User: The target is a cell division protein with this sequence: MTTIKLDTIINAPMALVFDISRDLDIHLKSTQQTQEKIIAGKSSGLIALNETVTWKAKHFGFWLTHQSRITEMQFPLYFVDEMEKGNFKSFRHEHAFTEKNGLVIMSDRLQYETPYGIFGKLFDRLLLKKYLTNFISRRNVLLKQLSEQQHQNPPENRNGFHPERSIIS

The starting binder is this nanobody: EVQLVESGGGVVQPGGSLRLSCAASGFTFSDYSMSWVRQAPGKGPEWVSSIVSIGGSTMYADSVKGRFTISRDNSKNTLYLQMNSLRPEDTALYYCAKDASLRGEEERSSQGTLVTVSS

The two are predicted to dock like this:
């Protein structure tokens, strides 16, 4: 069992951060390096309890498929996604949100086991843990930026029209 | 076993400075956000400051902003609180805590070190 733990401080309302964290369209933006695509399950918007999404993405030069289910959710405090089908022996990602002094702390705990015994453990020790840590870290930087930007500059809902900023310096 | 041992408390005049230290063991220090909490005589606990696990992002209670500085040295498993421009209302038992923000985590605190600010 390998554990990766990250905290991120975000200056935005907790409900906004929670919803941005489970927005499939934003997730696709955060994973452009892996060319991630949704191939089954919920295709866009805010994923909810018991919903699934199946991703196809490029990792280490290979196209891999990963099916996740939201197994726990309590808005706006936490949610959990777990692998149902994929390349791990097990994979569980907890997302928690707390508020201190008007700021949100977004906490991530990824727990996973590699398959293939000692060979999987060696791959994890040398490459995978660092790769996944960097992957989540880049995701969290983008989520922070988008949350803070949207908090200060809410998107406009205009059909067939480009969005405008509500605040320009 | 998680252990947090603080030091650096004492008696100081108003306007003075103290630096608190908190030595951590029994867990992977660099994985956890850490906090300072204080409890004045006859009052409940008051959160003072927090620092995230990596990168030095910090938060402060309004009552201490600009006067207190939290820092950490992950290579020494040590948390610090630099307290400047101390006031009589800063008199309290100060303790450090390993934050617990995820389910199944236990928050753990030190015993505390007394800081007294008086003439």
């Amino acid at each position: 069992m390998t554990t990766i733990k990250l905290d991120t401080i975000i200056n935005a309302p907790m409900a906004l951060v929670f919803d941005i964290s489970r927005d499939l369209d934003i997730h696709l933006k955060s994973t452009q390096q892996t060319q991630e695509k949704i191939i089954a399950g919920k295709s866009s918007g805010l994923i909810a309890l018991n919903e699934t999404v199946t991703w196809k993405a490029k990792h280490f030069g290979f196209w891999l498929t990963h099916q996740s289910r939201i197994t726990e959710m309590q808005f706006p405090l936490y949610f959990v996604d777990e692998m149902e089908k994929g390349n791990f022996k097990s994979f569980r990602h907890e997302h928690a949100f707390t508020e201190k002094n008007g700021l949100v702390i977004m906490s991530d705990r990824l727990q996973y086991e590699t398959p293939y015994g000692i060979f999987g453990k060696l791959f994890d020790r040398l490459l995978l843990k660092k790769y996944l840590t960097n992957f989540i870290s880049r995701r969290n930087v983008l989520l922070k930026q988008l949350s803070e930007q949207q908090h200060q500059n809410p998107p406009e809902n205009r059909n067939g029209f480009h969005p405008e900023r509500s605040i320009i310096s | 076993e998680v252990q947090l041992v603080e030091s650096g408390g004492g008696v100081v005049q108003p306007g003075g400075s103290l630096r608190l230290s908190c030595a951590a063991s029994g867990f992977t220090f660099s994985d956890y956000s850490m906090s300072w909490v204080r409890q004045a005589p006859g009052k409940g606990p008051e959160w003072v400051s927090s620092i995230v696990s990596i990168g030095g992002s910090t938060m402060y209670a309004d009552s201490v902003k600009g006067r207190f500085t939290i820092s950490r040295d992950n290579s020494k498993n040590t948390l610090y609180l630099q307290m400047n421009s101390l006031r009589p209302e800063d008199t309290a038992l100060y303790y450090c805590a390993k934050d617990a923000s995820l389910r199944g985590e236990e928050e753990r605190s030190s015993q505390g070190t007394l800081v007294t600010v008086s003439s």

Where do they meet?

Advisor: Mostly on the target's β-strands, where hydrophobic I9, L103 and I105 lie among charged K5, D7, K100 and R109. Binder V52 and M59 cover target I9, while binder D99, R103 and E105 form salt bridges with target K100, E72 and K5, respectively. Numbering runs sequentially along each chain, without an antibody scheme. All structures and binding changes here are computed rather than measured, reflecting how a model rates each variant's interface.

User: With the starting nanobody as the baseline, what does L102V/R103Y do?

Advisor: Predicted affinity decreases sharply. In the baseline, binder L102 rests against target K5, S107 and R109, and binder R103 adds hydrogen bonds with target Y78 and R109 to its salt bridge. The variant shortens one side chain, removes the other's charge and cannot be placed reliably. Either substitution could be responsible.

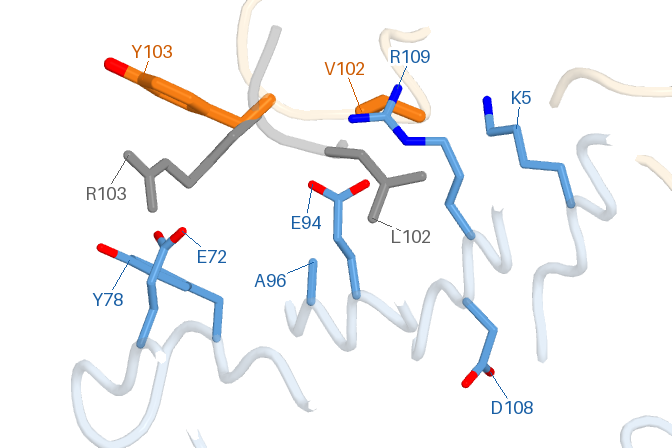
L102V/R103Y is overlaid on the baseline pose, with old side chains gray, new ones orange and target residues, including K5, E72, Y78 and R109, blue. The close-ups each come from a single predicted structure, whose polar contacts are dashed; the text counts only contacts that most of the models share.

User: What about M59T/S101W?

Advisor: It underperforms badly in silico. Binder M59 normally touches target I9 and L103, while binder S101 meets target T98 and hydrogen-bonds to S107. The variant has no dependable pose. Threonine may offer too little reach, or tryptophan too much bulk.

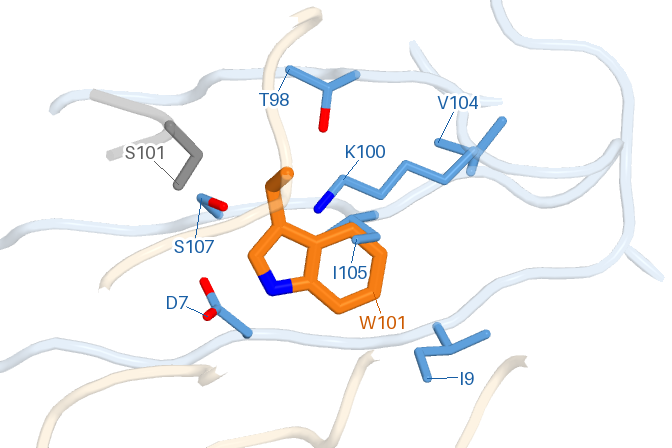
S101W is overlaid on the baseline pose near target T98, I105 and S107.

User: How does E105D fare?

Advisor: It comes out far behind in the prediction. Binder E105 pairs with target K5, whereas the aspartate variant finds no convincing placement. The charge is unchanged, so the salt bridge may need glutamate's extra carbon of reach.

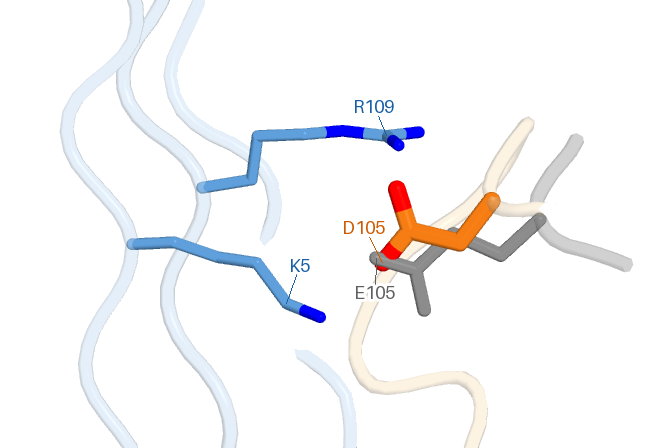
E105D is overlaid on the baseline pose beside target K5 and R109.

User: And L102D?

Advisor: This substitution is predicted to be very damaging. Leucine lies against target K5, S107 and R109, and with aspartate the docking becomes uncertain. An acid might seem suited to two basic neighbors, but lysine and arginine also have long hydrocarbon stems, which probably favor a nonpolar partner here.

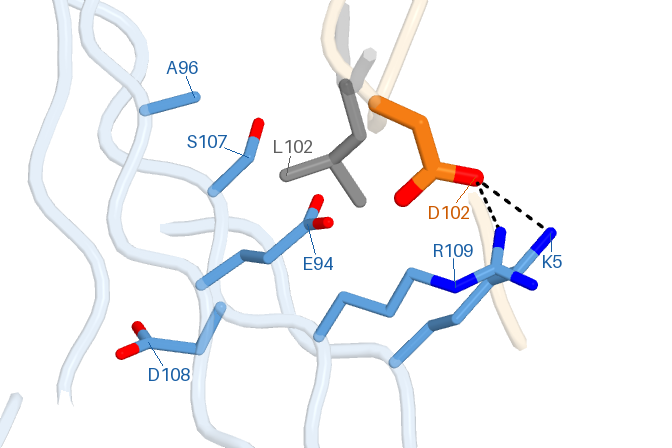
L102D is shown with target K5, E94, A96, S107 and R109.

User: What happens with S57N?

Advisor: Predicted affinity decreases. Binder S57 only grazes target I9, yet the asparagine variant has no reliable pose. So faint a contact does not explain the loss.

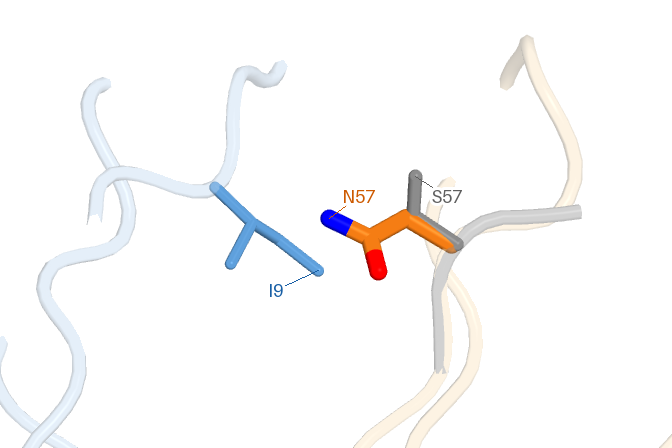
S57N is overlaid on the baseline pose next to target I9.

User: What about T28E/R103P?

Advisor: It outperforms the start in silico and becomes the baseline. Binder position 28 has no consistent target contact before or after. At 103, proline gives up the salt bridge to target E72 and the hydrogen bond to Y78, but still leans on Y78 and keeps a backbone hydrogen bond to R109. Its ring may steady the binding loop, although this pair does not separate the two substitutions.

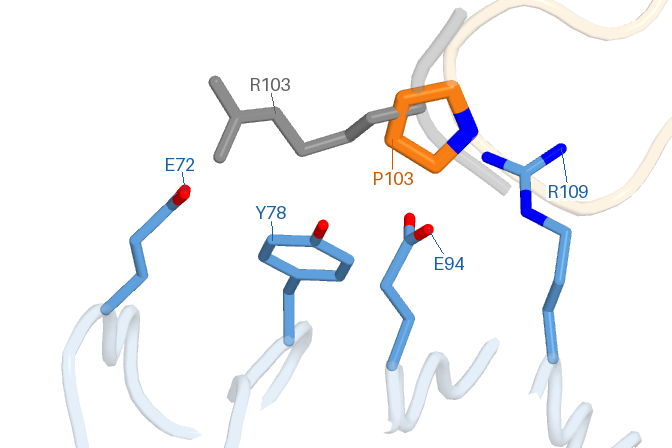
R103P is shown with target E72, Y78, E94 and R109.

User: How does S101L do on that baseline?

Advisor: It falls far behind in the prediction. Binder S101 hydrogen-bonds to target S107, and the leucine variant cannot be positioned with confidence. Leucine has no hydroxyl, and in this sequence it apparently gains nothing that compensates.

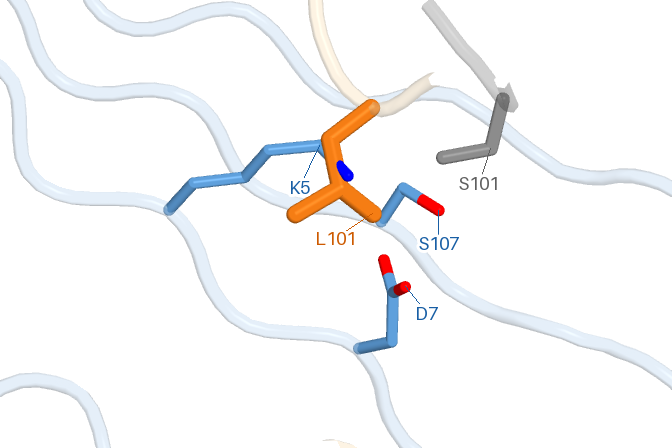
S101L is overlaid on the baseline pose near target K5, D7 and S107.

User: And P103Q?

Advisor: It underperforms in silico. Glutamine retains proline's contact with target Y78 and the backbone hydrogen bond to R109, and even adds a hydrogen bond to Y78. This suggests that proline's rigidity is worth more here than another polar contact.

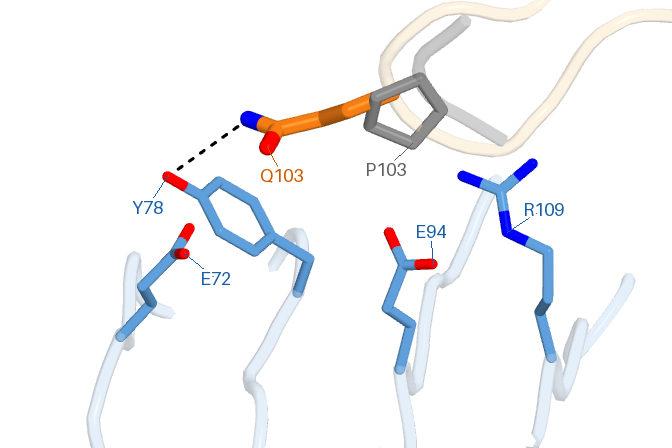
P103Q appears beside target E72, Y78, E94 and R109.

User: What does V52N do?

Advisor: Predicted affinity decreases steeply. Binder V52 sits against target D7 and I9, while the variant has no trustworthy pose. A polar amide is probably a poor replacement for valine's methyl groups beside an isoleucine.

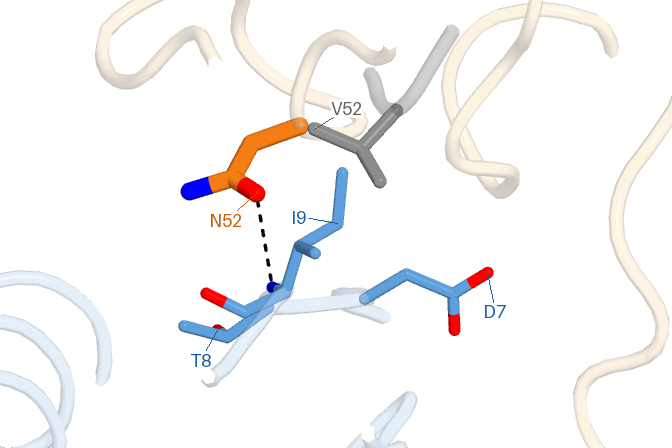
V52N is shown with target D7, T8 and I9.

User: How about S33L?

Advisor: It is predicted to be advantageous, and joins T28E/R103P in the baseline. Binder S33 hydrogen-bonds to target D7. Leucine holds D7 through a backbone hydrogen bond and also presses against both D7 and target I105, plausibly extending the binder's cover of the hydrophobic patch.

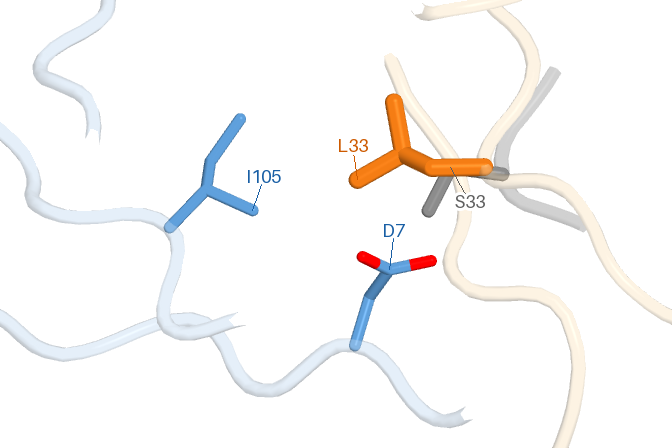
S33L is shown with target D7 and I105.

User: What happens with L33F/V52A?

Advisor: The pair underperforms heavily in silico. Phenylalanine keeps leucine's contact with target I105 but loses those with D7. Alanine loses valine's contact with target I9 and only brushes D7. The thinner coverage of that strand probably matters, but neither substitution can be blamed alone.

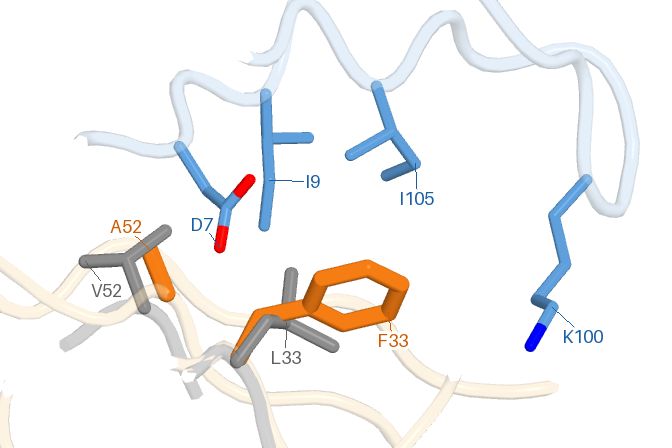
L33F/V52A appears with target D7, I9, K100 and I105.

User: And S101Y/L102Y?

Advisor: It is predicted to be severely damaging. In the baseline, binder S101 hydrogen-bonds to target S107, and binder L102 nestles among target K5, A96, S107 and R109. With two tyrosines, no clear binding arrangement emerges. One or both rings may be too large to fit against the strands.

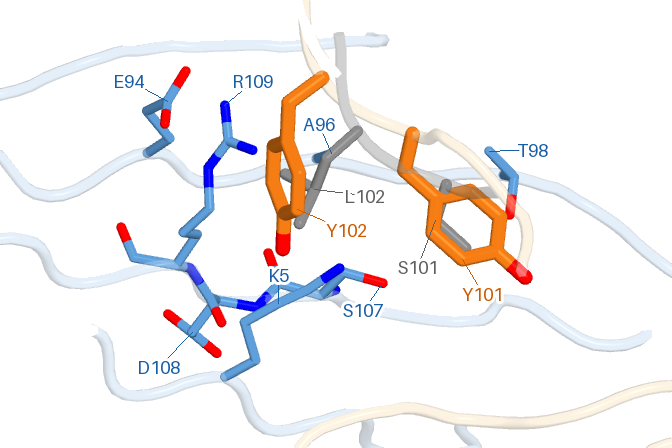
S101Y/L102Y is shown with target K5, A96, T98, S107 and R109.

User: What does V52N do now that the binder carries L33?

Advisor: Predicted affinity again decreases greatly. Valine's contacts with target D7 and I9 give way to an uncertain pose. The same result in both backgrounds supports a need for nonpolar contact here.

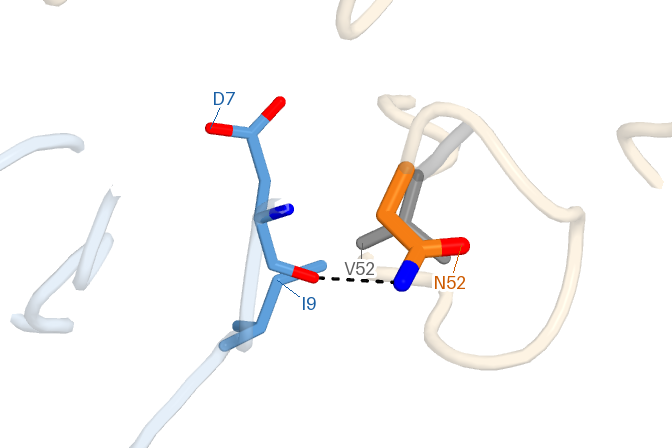
V52N appears beside target D7 and I9.

User: How does S35Y fare?

Advisor: It comes out far behind in the prediction. Serine and tyrosine both merely skim target K100, but the variant loses a contact between binder W47 and that lysine. The ring may disturb its neighbors while adding little itself.

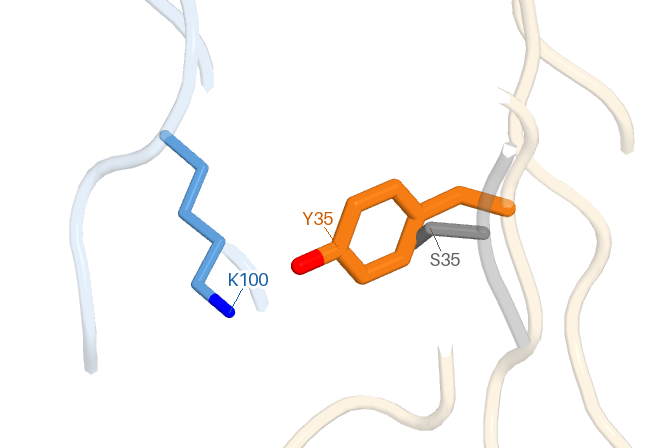
S35Y is shown with target K100.

User: What does S101L do now that the binder carries L33?

Advisor: Predicted affinity increases, and the substitution enters the baseline. Leucine trades serine's hydrogen bond to target S107 for contacts with target T98 and I105. Elsewhere, binder L33 loses its backbone hydrogen bond to target D7, and binder L102 leaves target K5. Only S33L distinguishes this from the earlier S101L variant, so the effect depends on position 33. Both L33 and L101 touch target I105, and they may form a shared nonpolar surface over it.

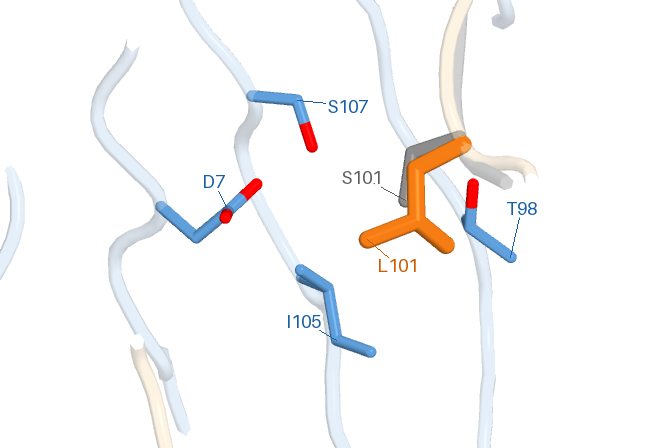
S101L is shown with target D7, T98, I105 and S107.

User: What about S50Q/L102A?

Advisor: It underperforms by a wide margin in silico. Binder S50 hardly reaches target K100, while binder L102 covers target A96, S107 and R109. The variant cannot be placed reliably. Trimming leucine to alanine would fit the other losses involving position 102, though the longer glutamine could also contribute.

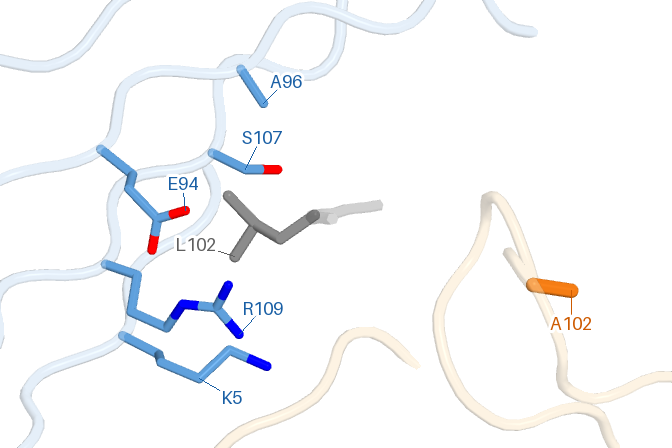
L102A is overlaid on the baseline pose near target A96, S107 and R109.

User: And S35W?

Advisor: This is predicted to be highly damaging. Binder S35 has only a glancing contact with target K100, and tryptophan leaves the pose unresolved. Together with S35Y, that suggests little room for a large side chain.

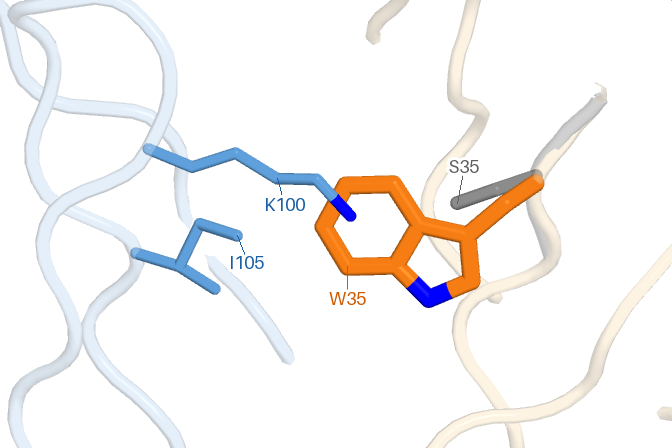
S35W is overlaid on the baseline pose beside target K100 and I105.

User: How does D31N/S57W do?

Advisor: Predicted affinity decreases drastically. In this baseline, binder D31 touches target K5 and binder S57 lies against target I9, whereas the variant lacks a credible pose. Removing a negative charge near the lysine or crowding the isoleucine could each explain it.

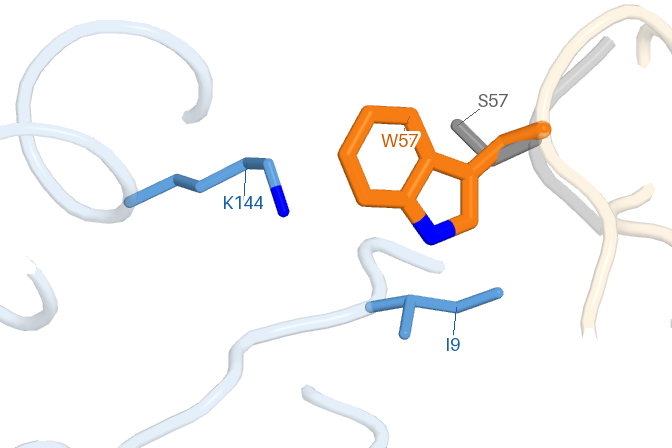
S57W is overlaid on the baseline pose with target I9 and K144.

User: Which variant ranks highest overall?

Advisor: The one carrying T28E/S33L/S101L/R103P, which comes out far ahead of the start in the prediction and has a confidently modelled interface. Its sequence is: EVQLVESGGGVVQPGGSLRLSCAASGFEFSDYLMSWVRQAPGKGPEWVSSIVSIGGSTMYADSVKGRFTISRDNSKNTLYLQMNSLRPEDTALYYCAKDALLPGEEERSSQGTLVTVSS

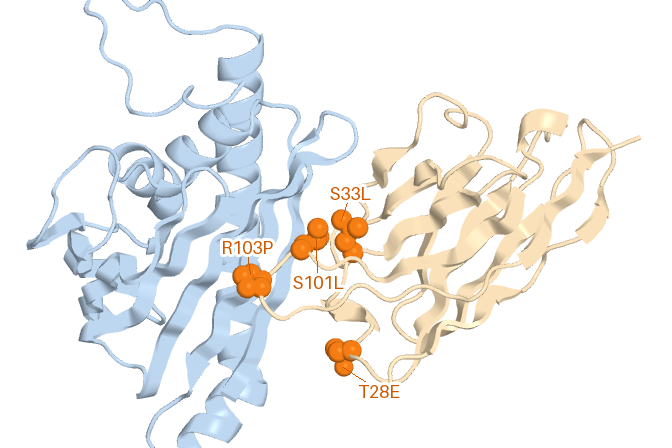
The whole complex shows the target in pale blue and the binder in pale orange, with the side chains of T28E/S33L/S101L/R103P as orange spheres.

User: What does this target want from a binder?

Advisor: The predictions favor a center of medium-sized nonpolar side chains. Binder L33, M59 and L101 converge on target I105, binder V52 and M59 cover target I9, and binder L102 lies over target A96, S107 and R109. Leucine at binder 101 is favored only alongside L33. At binder 103, proline against target Y78 is preferred to glutamine, while E28 has no demonstrated role of its own.

Around that center, the modelled interface pairs acids with the target's basic residues: binder D99 with target K100, and binder E105, where glutamate's length appears to matter, with target K5 and R109.

The predictions argue against asparagine at binder 52 or 57, aspartate at 102 or 105, and large rings at 35. Aromatics at binder 33, 57 and 101 to 103 also fare poorly, though only paired substitutions support that. Overall, they favor close aliphatic packing on the strands, even at the cost of a hydrogen bond, with small serines kept at binder 35 and 57.